# Side-chain choices in a minibinder for 4-oxalomesaconate hydratase

The target is the bacterial enzyme 4-oxalomesaconate hydratase.

Target sequence: MDKKKSLVVIAAHTGDYVWRCAGAIALHAELGWRVSVICLSYGERGEAAKLFAEPGMTQPRAREMRKIEAEKAAKVLGADIHFFDGDDYCLHTDEAMLDRAVAILRDLQADVILTHTRDDPGNIDHEVAARFALEARMSSQAVGRSGGTAIGAPHLHGMTIGAPQVYSFEPHQSELCSFKPDTLLDITSVWEKKWAAIQCIPSQPLMWDYYRNMAIQRGAVARGRPKYAEAFQRLFPSTVNELPT

The site takes in the target's helical stretch from R61 to V76, a loop from E54 to M57, and a mix of helix and loop from E192 to W208. A 71-residue minibinder faces it, mainly with two helices.

Starting binder: SLPAEDREEILRLYIEAAVEEEGGENREALESFIRIIRRYLDDMTEDLPDEEARRFRRRIEEYIEEVLREH

Co-folded model of the target and the binder:
């Protein structure tokens, strides 16, 4: 029985995975990978500004609207989704969140992790999430982090993982984030799924055209000029048997 | 594109979440939330055929009226 490959997305806010990597999610789900999304928070403080223009809006209501959007988008893309219930603006992580992430990474035996750039002065929550993703990756490799004794309960949080590749997905403003993409993913075959996932988020309607245009621009400059592409940057070197053309 | 049925489900879930959270005690908060939904109706139907957009709006407005009668 062949092991399914797995892709894990670790995002600061519920919209991030849709804007930045919904194409990668849909494509790998169609390729038969297990795909899971971890959202550390809902973005109900900063990204919900238009919702708070309405009298009577509260953080719990905004949070629930954002959760509904994210659940629907994940279903459209063919991914599982996990909410860690953090507070955005300023996001903090803790040991319990790390334990949950380790359990997910080990259950999936993650092959690839997608997260934010490590530098993002425009939104510190993204830097927190990127660091957390690296902490979770490192901790998932450590035999001593089992949730029980290393001898008595190695299976409690699953087997340790190998060394999955980490890609940073493209930030909102790449020029601020030291983002130097080295991987362009042709998402044309799954564009309709990404667009449908974007349409699940009526709480941020100004972002719809922004991210459609970004995908078109990345396609226009990619070799072969696919109609739509997503950009990524590797954190670790890739080992290959011959240089790609 | 997201099918109209899925768009409708999102808006219904927003309303259901607002009703459950408020327990029906804060009519002004519920009405404020409904105004947000109505503002989104234009955006949510802009790329639908006219007849489908009208049916979508009718179904959402009928649901809103039902919720307001019960709360």
């Amino acid at each position: 029985m062949d092991k399914k490959k797995s892709l894990v997305v670790i995002a600061a806010h519920t919209g991030d995975y849709v804007w930045r990597c919904a194409g990668a999610i849909a494509l790998h789900a169609e390729l038969g990978w297990r795909v899971s999304v971890i959202c550390l928070s809902y973005g109900e403080r900063g990204e919900a500004a238009k919702l708070f223009a309405e009298p009577g809006m509260t953080q719990p209501r905004a949070r629930e609207m954002r959760k509904i959007e994210a659940e629907k988008a994940a279903k459209v893309l063919g991914a599982d989704i996990h909410f860690f219930d953090g507070d955005d603006y300023c996001l903090h992580t803790d040991e319990a969140m790390l334990d949950r992430a380790v359990a997910i990474l080990r259950d999936l035996q993650a092959d690839v992790i997608l997260t934010h750039t490590r530098d993002d002065p425009g939104n510190i929550d993204h830097e927190v999430a990127a660091r957390f993703a690296l902490e979770a990756r490192m901790s998932s490799q450590a035999v001593g982090r089992s949730g029980g004794t290393a001898i008595g309960a190695p299976h409690l949080h699953g087997m340790t993982i190998g060394a999955p590749q980490v890609y940073s997905f493209e930030p909102h403003q790449s020029e601020l984030c030291s983002f130097k993409p080295d991987t362009l993913l042709d998402i044309t075959s799954v564009w309709e799924k990404k667009w449908a996932a974007i349409q699940c988020i009526p709480s941020q309607p100004l972002m719809w055209d922004y991210y459609r245009n970004m995908a078109i621009q990345r396609g226009a400059v990619a070799r072969g000029r696919p109609k739509y592409a997503e950009a990524f940057q590797r954190l670790f070197p890739s080992t290959v048997n011959e240089l790609p053309t | 594109s997201l099918p109209a049925e899925d768009r409708e489900e999102i808006l219904r879930l927003y309303i259901e979440a607002a009703v459950e959270e408020e327990g029906g005690e804060n009519r002004e908060a519920l009405e404020s939330f409904i105004r947000i939904i109505r503002r989104y109706l234009d955006d949510m139907t802009e790329d639908l055929p006219d007849e489908e957009a009208r049916r979508f709006r009718r179904r959402i407005e009928e649901y809103i009226e039902e919720v307001l009668r019960e709360h």

All the structures and binding outcomes here come from computation, and none has been measured. Each trial is compared with the working design, the best one so far.

## 1. L2H and R35M

The binder's L2 rests on target A196, Q199 and C200, while its R35 forms a salt bridge with target E54. What follows from L2H and R35M together?

Prediction: Computed binding goes down sharply, and the binder has no reliable placement. Losing a nonpolar anchor, a charge pair or both could be responsible. Neither mutation is kept.

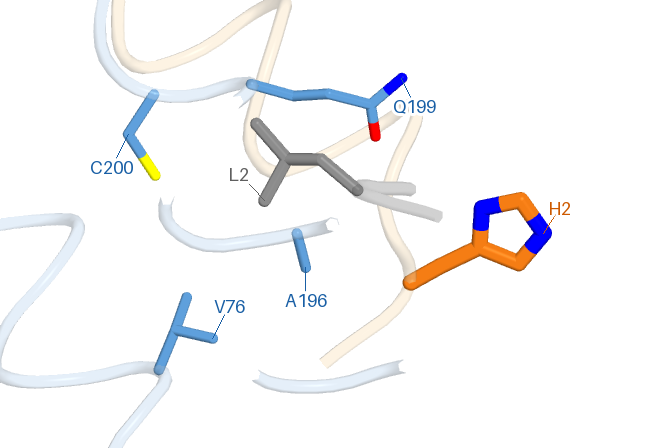
L2H, overlaid on the earlier pose near A196, Q199 and C200, with the old side chain gray, the new one orange and target residues blue. These views use one predicted model apiece and draw its polar contacts as dashes; the text counts only contacts that most of the models share.

## 2. E21Q and R35Q

Binder E21 only grazes target T58, P60 and R61, and R35 pairs with E54. What if both become neutral, through E21Q and R35Q?

Prediction: Computed binding holds about level, so the working design stands. Q21 lies against P60 and R61, while Q35 finds no lasting partner. The R35 bridge seems dispensable here, which casts suspicion on L2H in trial 1.

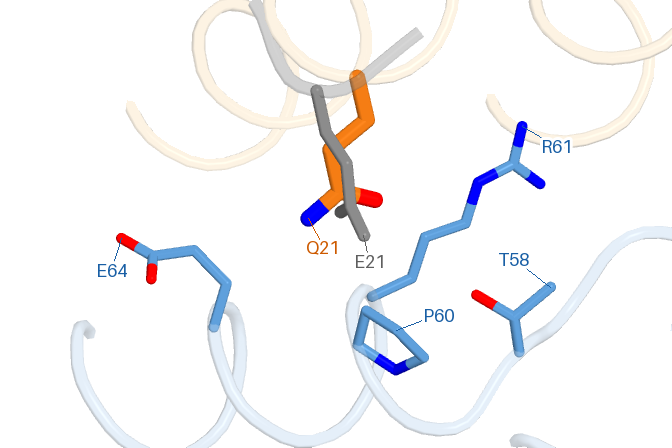
E21Q beside target T58, P60, R61 and E64.

## 3. E22D and A29E

Binder E22 bridges to target R61, and A29 sits at the fringe of G56 and R61. How do E22D and A29E fare?

Prediction: Computed binding goes up, and both mutations enter the working design. D22 retains the bridge, E29 touches the target only lightly, and binder A18 and F33 gain contact with R61 and G56, respectively. Extra negative charge may suit the arginine's surroundings, but neither mutation can be credited separately.

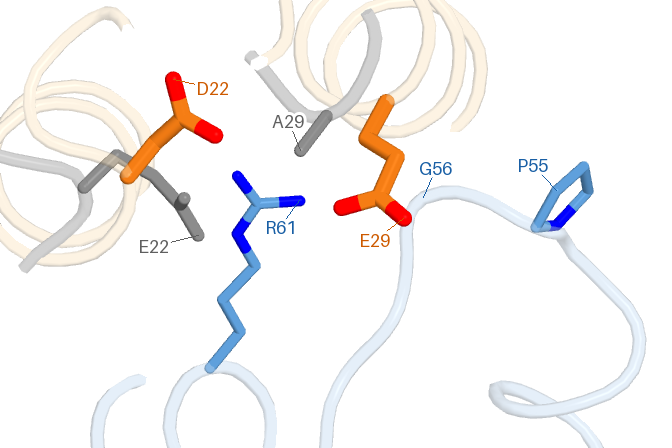
A29E and E22D near target P55, G56 and R61.

## 4. A17Q and M44W

Binder A17 sits against target E64, and M44 against P202. What do the larger side chains of A17Q and M44W bring?

Prediction: Computed binding goes down, and the pair is dropped. W44 reaches C200, P202 and W208, but Q17 only skims E64 and I68, and binder A18, S32 and F33 lose contacts. Added bulk at either position may shift the helices.

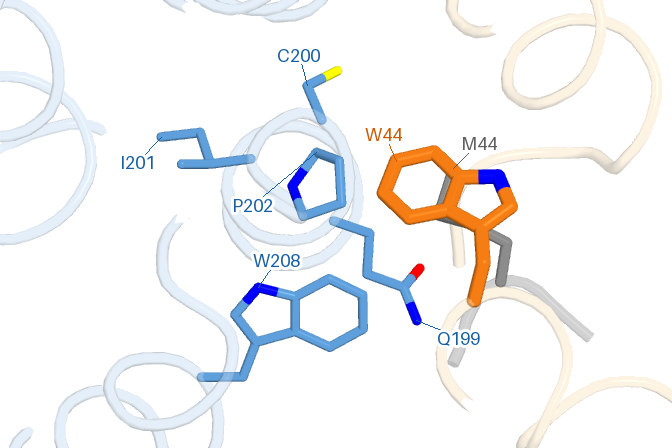
M44W among target Q199, C200, I201, P202 and W208.

## 5. I36V

Binder I36 lies against target E54 and M57. What is the effect of I36V, which removes a single carbon?

Prediction: Down goes computed binding, so I36 stays. V36 still meets E54 but no longer M57, and binder F33 leaves G56. Isoleucine's extra reach probably helps fill the space beside this loop.

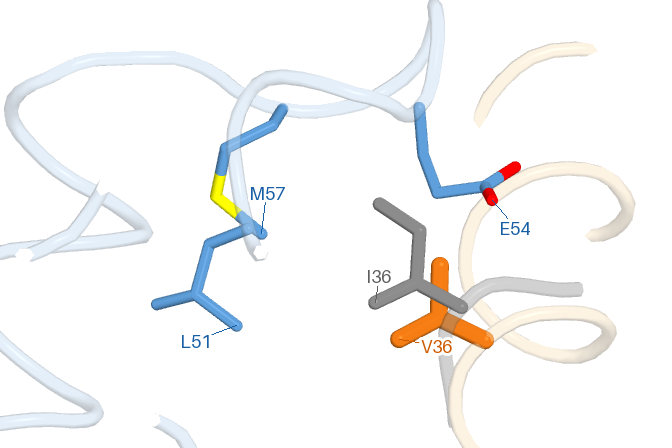
I36V with target L51, E54 and M57.

## 6. A18W

The binder's small A18 touches target R61. What does A18W do in that spot?

Prediction: Computed binding is essentially unchanged, and the mutation is not adopted. W18 covers G56, M57 and R61, but binder F33 loses G56 and R61. The large ring appears to trade one set of contacts for another.

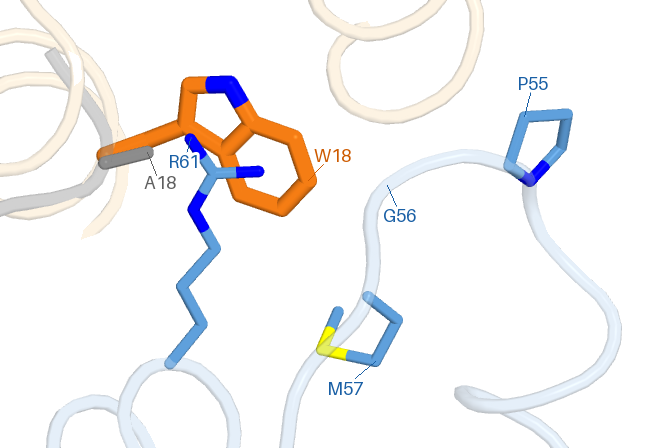
A18W next to target P55, G56, M57 and R61.

## 7. I10M and E46R

Binder I10 nestles against target K72 and C200, while E46 has no consistent partner. Where do I10M and E46R take the design?

Prediction: They take computed binding down and are discarded. M10 adds E69 to its neighbours and R46 reaches W208, while binder D6 replaces E9 in leaning on K72. These contacts do not reveal which mutation costs more.

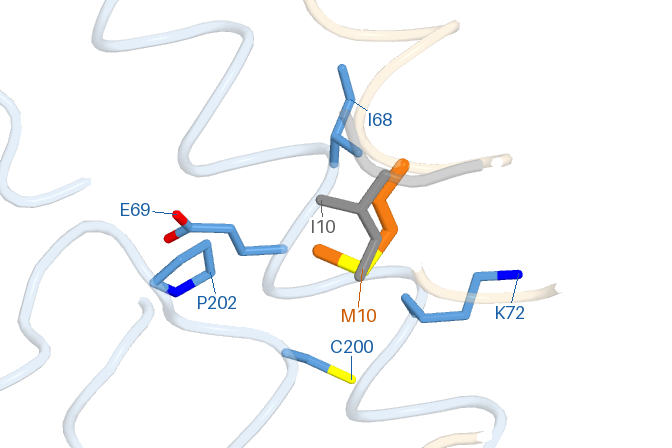
I10M near target I68, E69, K72, C200 and P202.

## 8. I10M

Binder I10 again starts against target K72 and C200. What does I10M do alone?

Prediction: Computed binding goes down, so isoleucine remains. M10 again adds E69, but binder E9, S32 and F33 lose packing. A compact, branched side chain may seat the helix better than flexible methionine.

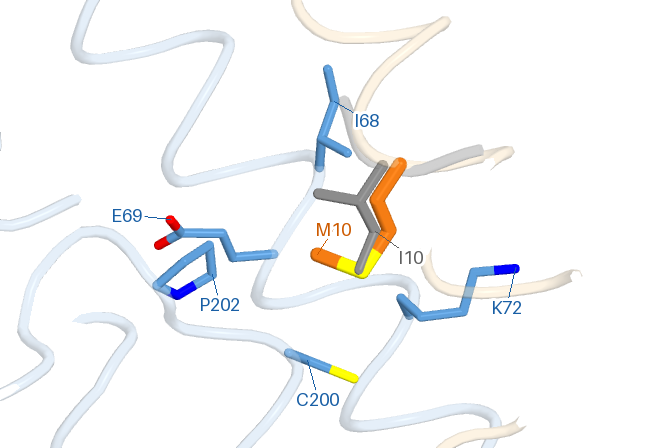
I10M on its own, with target I68, E69, K72, C200 and P202.

## 9. D6I

In the working design, binder D6 makes only glancing contact with target K72. How does D6I, an acid exchanged for a hydrocarbon, turn out?

Prediction: Computed binding goes down steeply, with no dependable bound arrangement, and D6 is retained. So light a contact hardly explains this. Aspartate may complement the lysine's charge or stabilize the start of the binder's first helix.

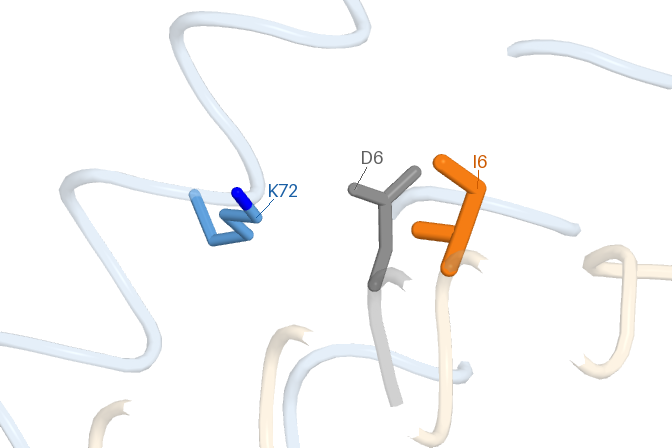
D6I opposite target K72.

## 10. S32T

Binder S32 rests on target P55. What comes of the extra methyl group in S32T?

Prediction: The mutation sends computed binding down and is set aside. T32 hydrogen-bonds to the P55 backbone and binder E29 bridges to R61, yet A18, F33 and I36 each lose a contact. The branch may disturb the close fit along the loop.

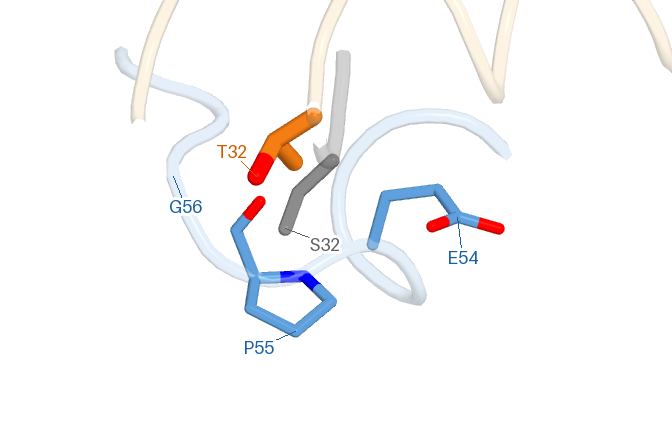
S32T beside target E54, P55 and G56.

## 11. D6I and E28K

Binder D6 brushes target K72, and E28 has no regular contact with the target. What happens with D6I and E28K combined?

Prediction: Computed binding goes far down, the binder's position becomes uncertain, and both are dropped. D6I alone does the same, so we learn little about E28K beyond its failure to compensate.

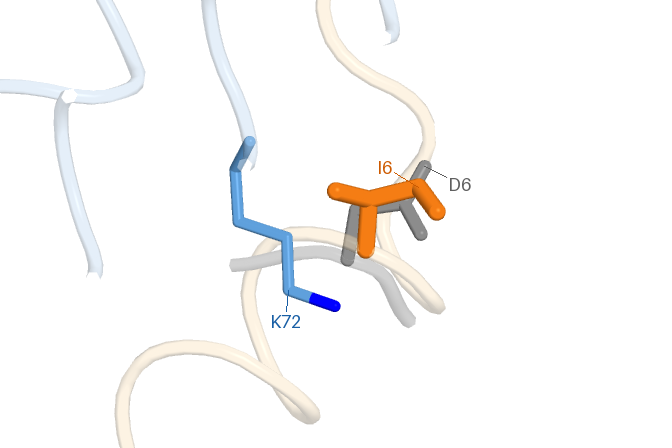
D6I, from the double mutant, with target K72.

## 12. I10M and A18F

Binder I10 contacts target K72 and C200, and A18 contacts R61. How does I10M behave alongside A18F?

Prediction: Computed binding goes down, leaving the working design as it is. F18 lies on R61 and M10 adds E69, while binder Y14 loses P202. All three variants carrying M10 decline, making it the likelier cause.

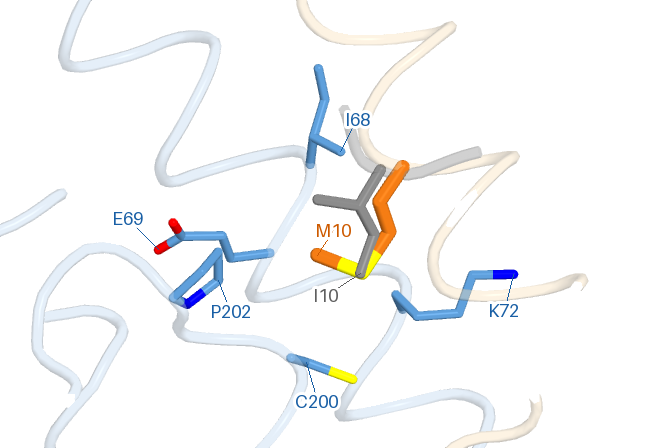
I10M, from the variant with A18F, among target I68, E69, K72, C200 and P202.

## 13. A18F and D43L

Binder A18 touches target R61, while D43 hovers at the edge of P202, P205 and W208. What results from A18F with D43L?

Prediction: Up goes computed binding, and both are carried forward. L43 settles onto the two prolines and the tryptophan, a nonpolar patch that should suit leucine better than aspartate. F18 rests on R61, and binder E29 gains a bridge to that arginine. Either mutation, or both, may contribute.

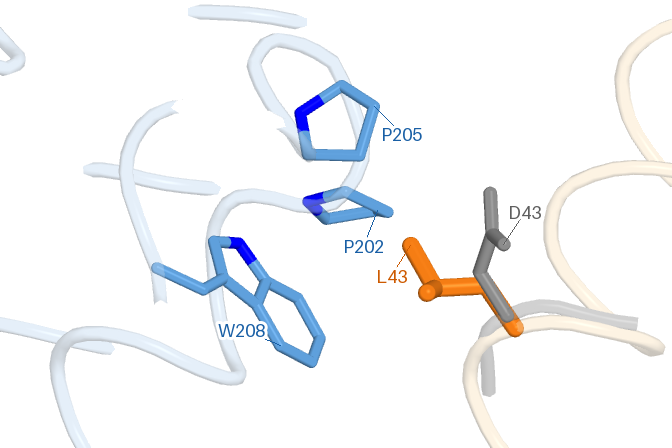
D43L at target P202, P205 and W208.

## 14. E29A and L43D

Binder E29 now touches target G56 and bridges to R61, and L43 covers P202, P205 and W208. What if E29A and L43D restore the starting residues?

Prediction: Computed binding goes down by a wide margin, so E29 and L43 stay. A29 merely grazes G56, and D43 grazes P205, although binder D22 regains its bridge to R61. The lost charge pair and lost nonpolar cover are both plausible causes.

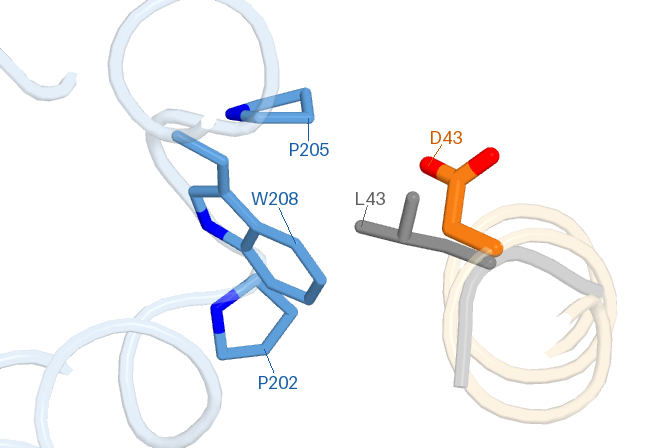
L43D with target P202, P205 and W208.

## 15. L13D

Binder L13 leans on target I68, one hydrocarbon against another. What does L13D make of this contact?

Prediction: Computed binding goes up, and D13 joins the working design. It still touches I68, so the contacts offer no explanation. One possibility is that the position is partly exposed and favors a charged residue.

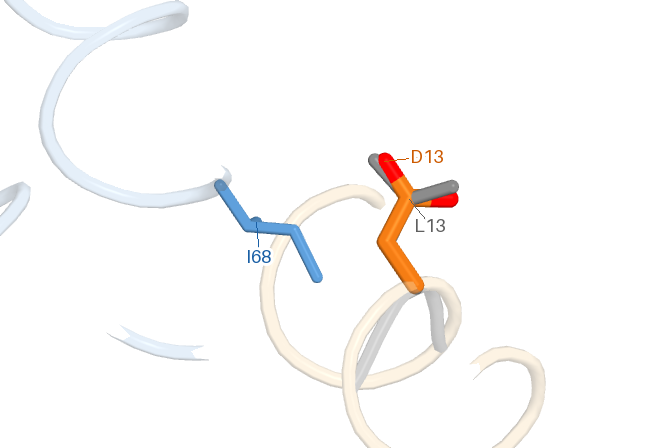
L13D beside target I68.

## 16. Y14Q

Binder Y14 lies on target M65, I68, E69 and P202, and hydrogen-bonds to E69. How does Y14Q compare?

Prediction: With glutamine, computed binding goes up, and the mutation is kept. Q14 gives up P202 but holds M65, I68 and the E69 hydrogen bond, and adds a hydrogen bond to the M65 backbone. Its slimmer amide probably matches these polar groups better than the ring does.

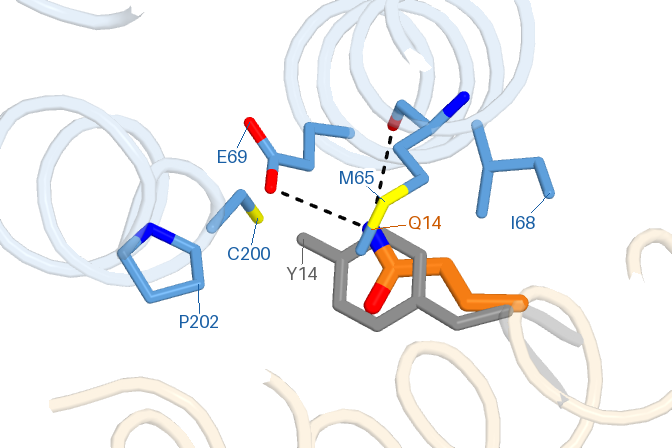
Y14Q among target M65, I68, E69, C200 and P202.

## The resulting design

The best design overall carries L13D, Y14Q, A18F, E22D, A29E and D43L. Its computed binding is far above that of the start, and its interface is modelled with confidence.

Final binder: SLPAEDREEILRDQIEAFVEEDGGENREELESFIRIIRRYLDLMTEDLPDEEARRFRRRIEEYIEEVLREH

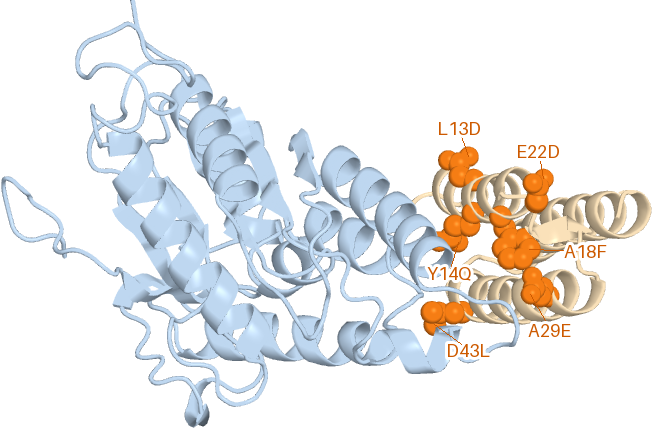
The whole final complex, with the target pale blue, the binder pale orange and the changed side chains as orange spheres.

## What this target wants

The predictions favor nonpolar side chains of particular shapes: the binder's I10 against target K72 and C200, and I36 beside the E54 loop. Binder L43 on P202, P205 and W208, L2 on A196, Q199 and C200, and F18 on R61 also belong to the favored interface, though none is tested alone.

Between these anchors, the predictions favor polar residues: binder Q14 bonding to target M65 and E69, D13 beside I68, D6 near K72, and a small S32 at P55. Acidic residues near target R61, including binder E29, are favored in combination with other changes.

The mutations to avoid, by these predictions, are D6I above all, then I10M, I36V and S32T, along with the pairs L2H with R35M, A17Q with M44W, and E29A with L43D. A larger side chain that touches more of the target does not by itself raise computed binding.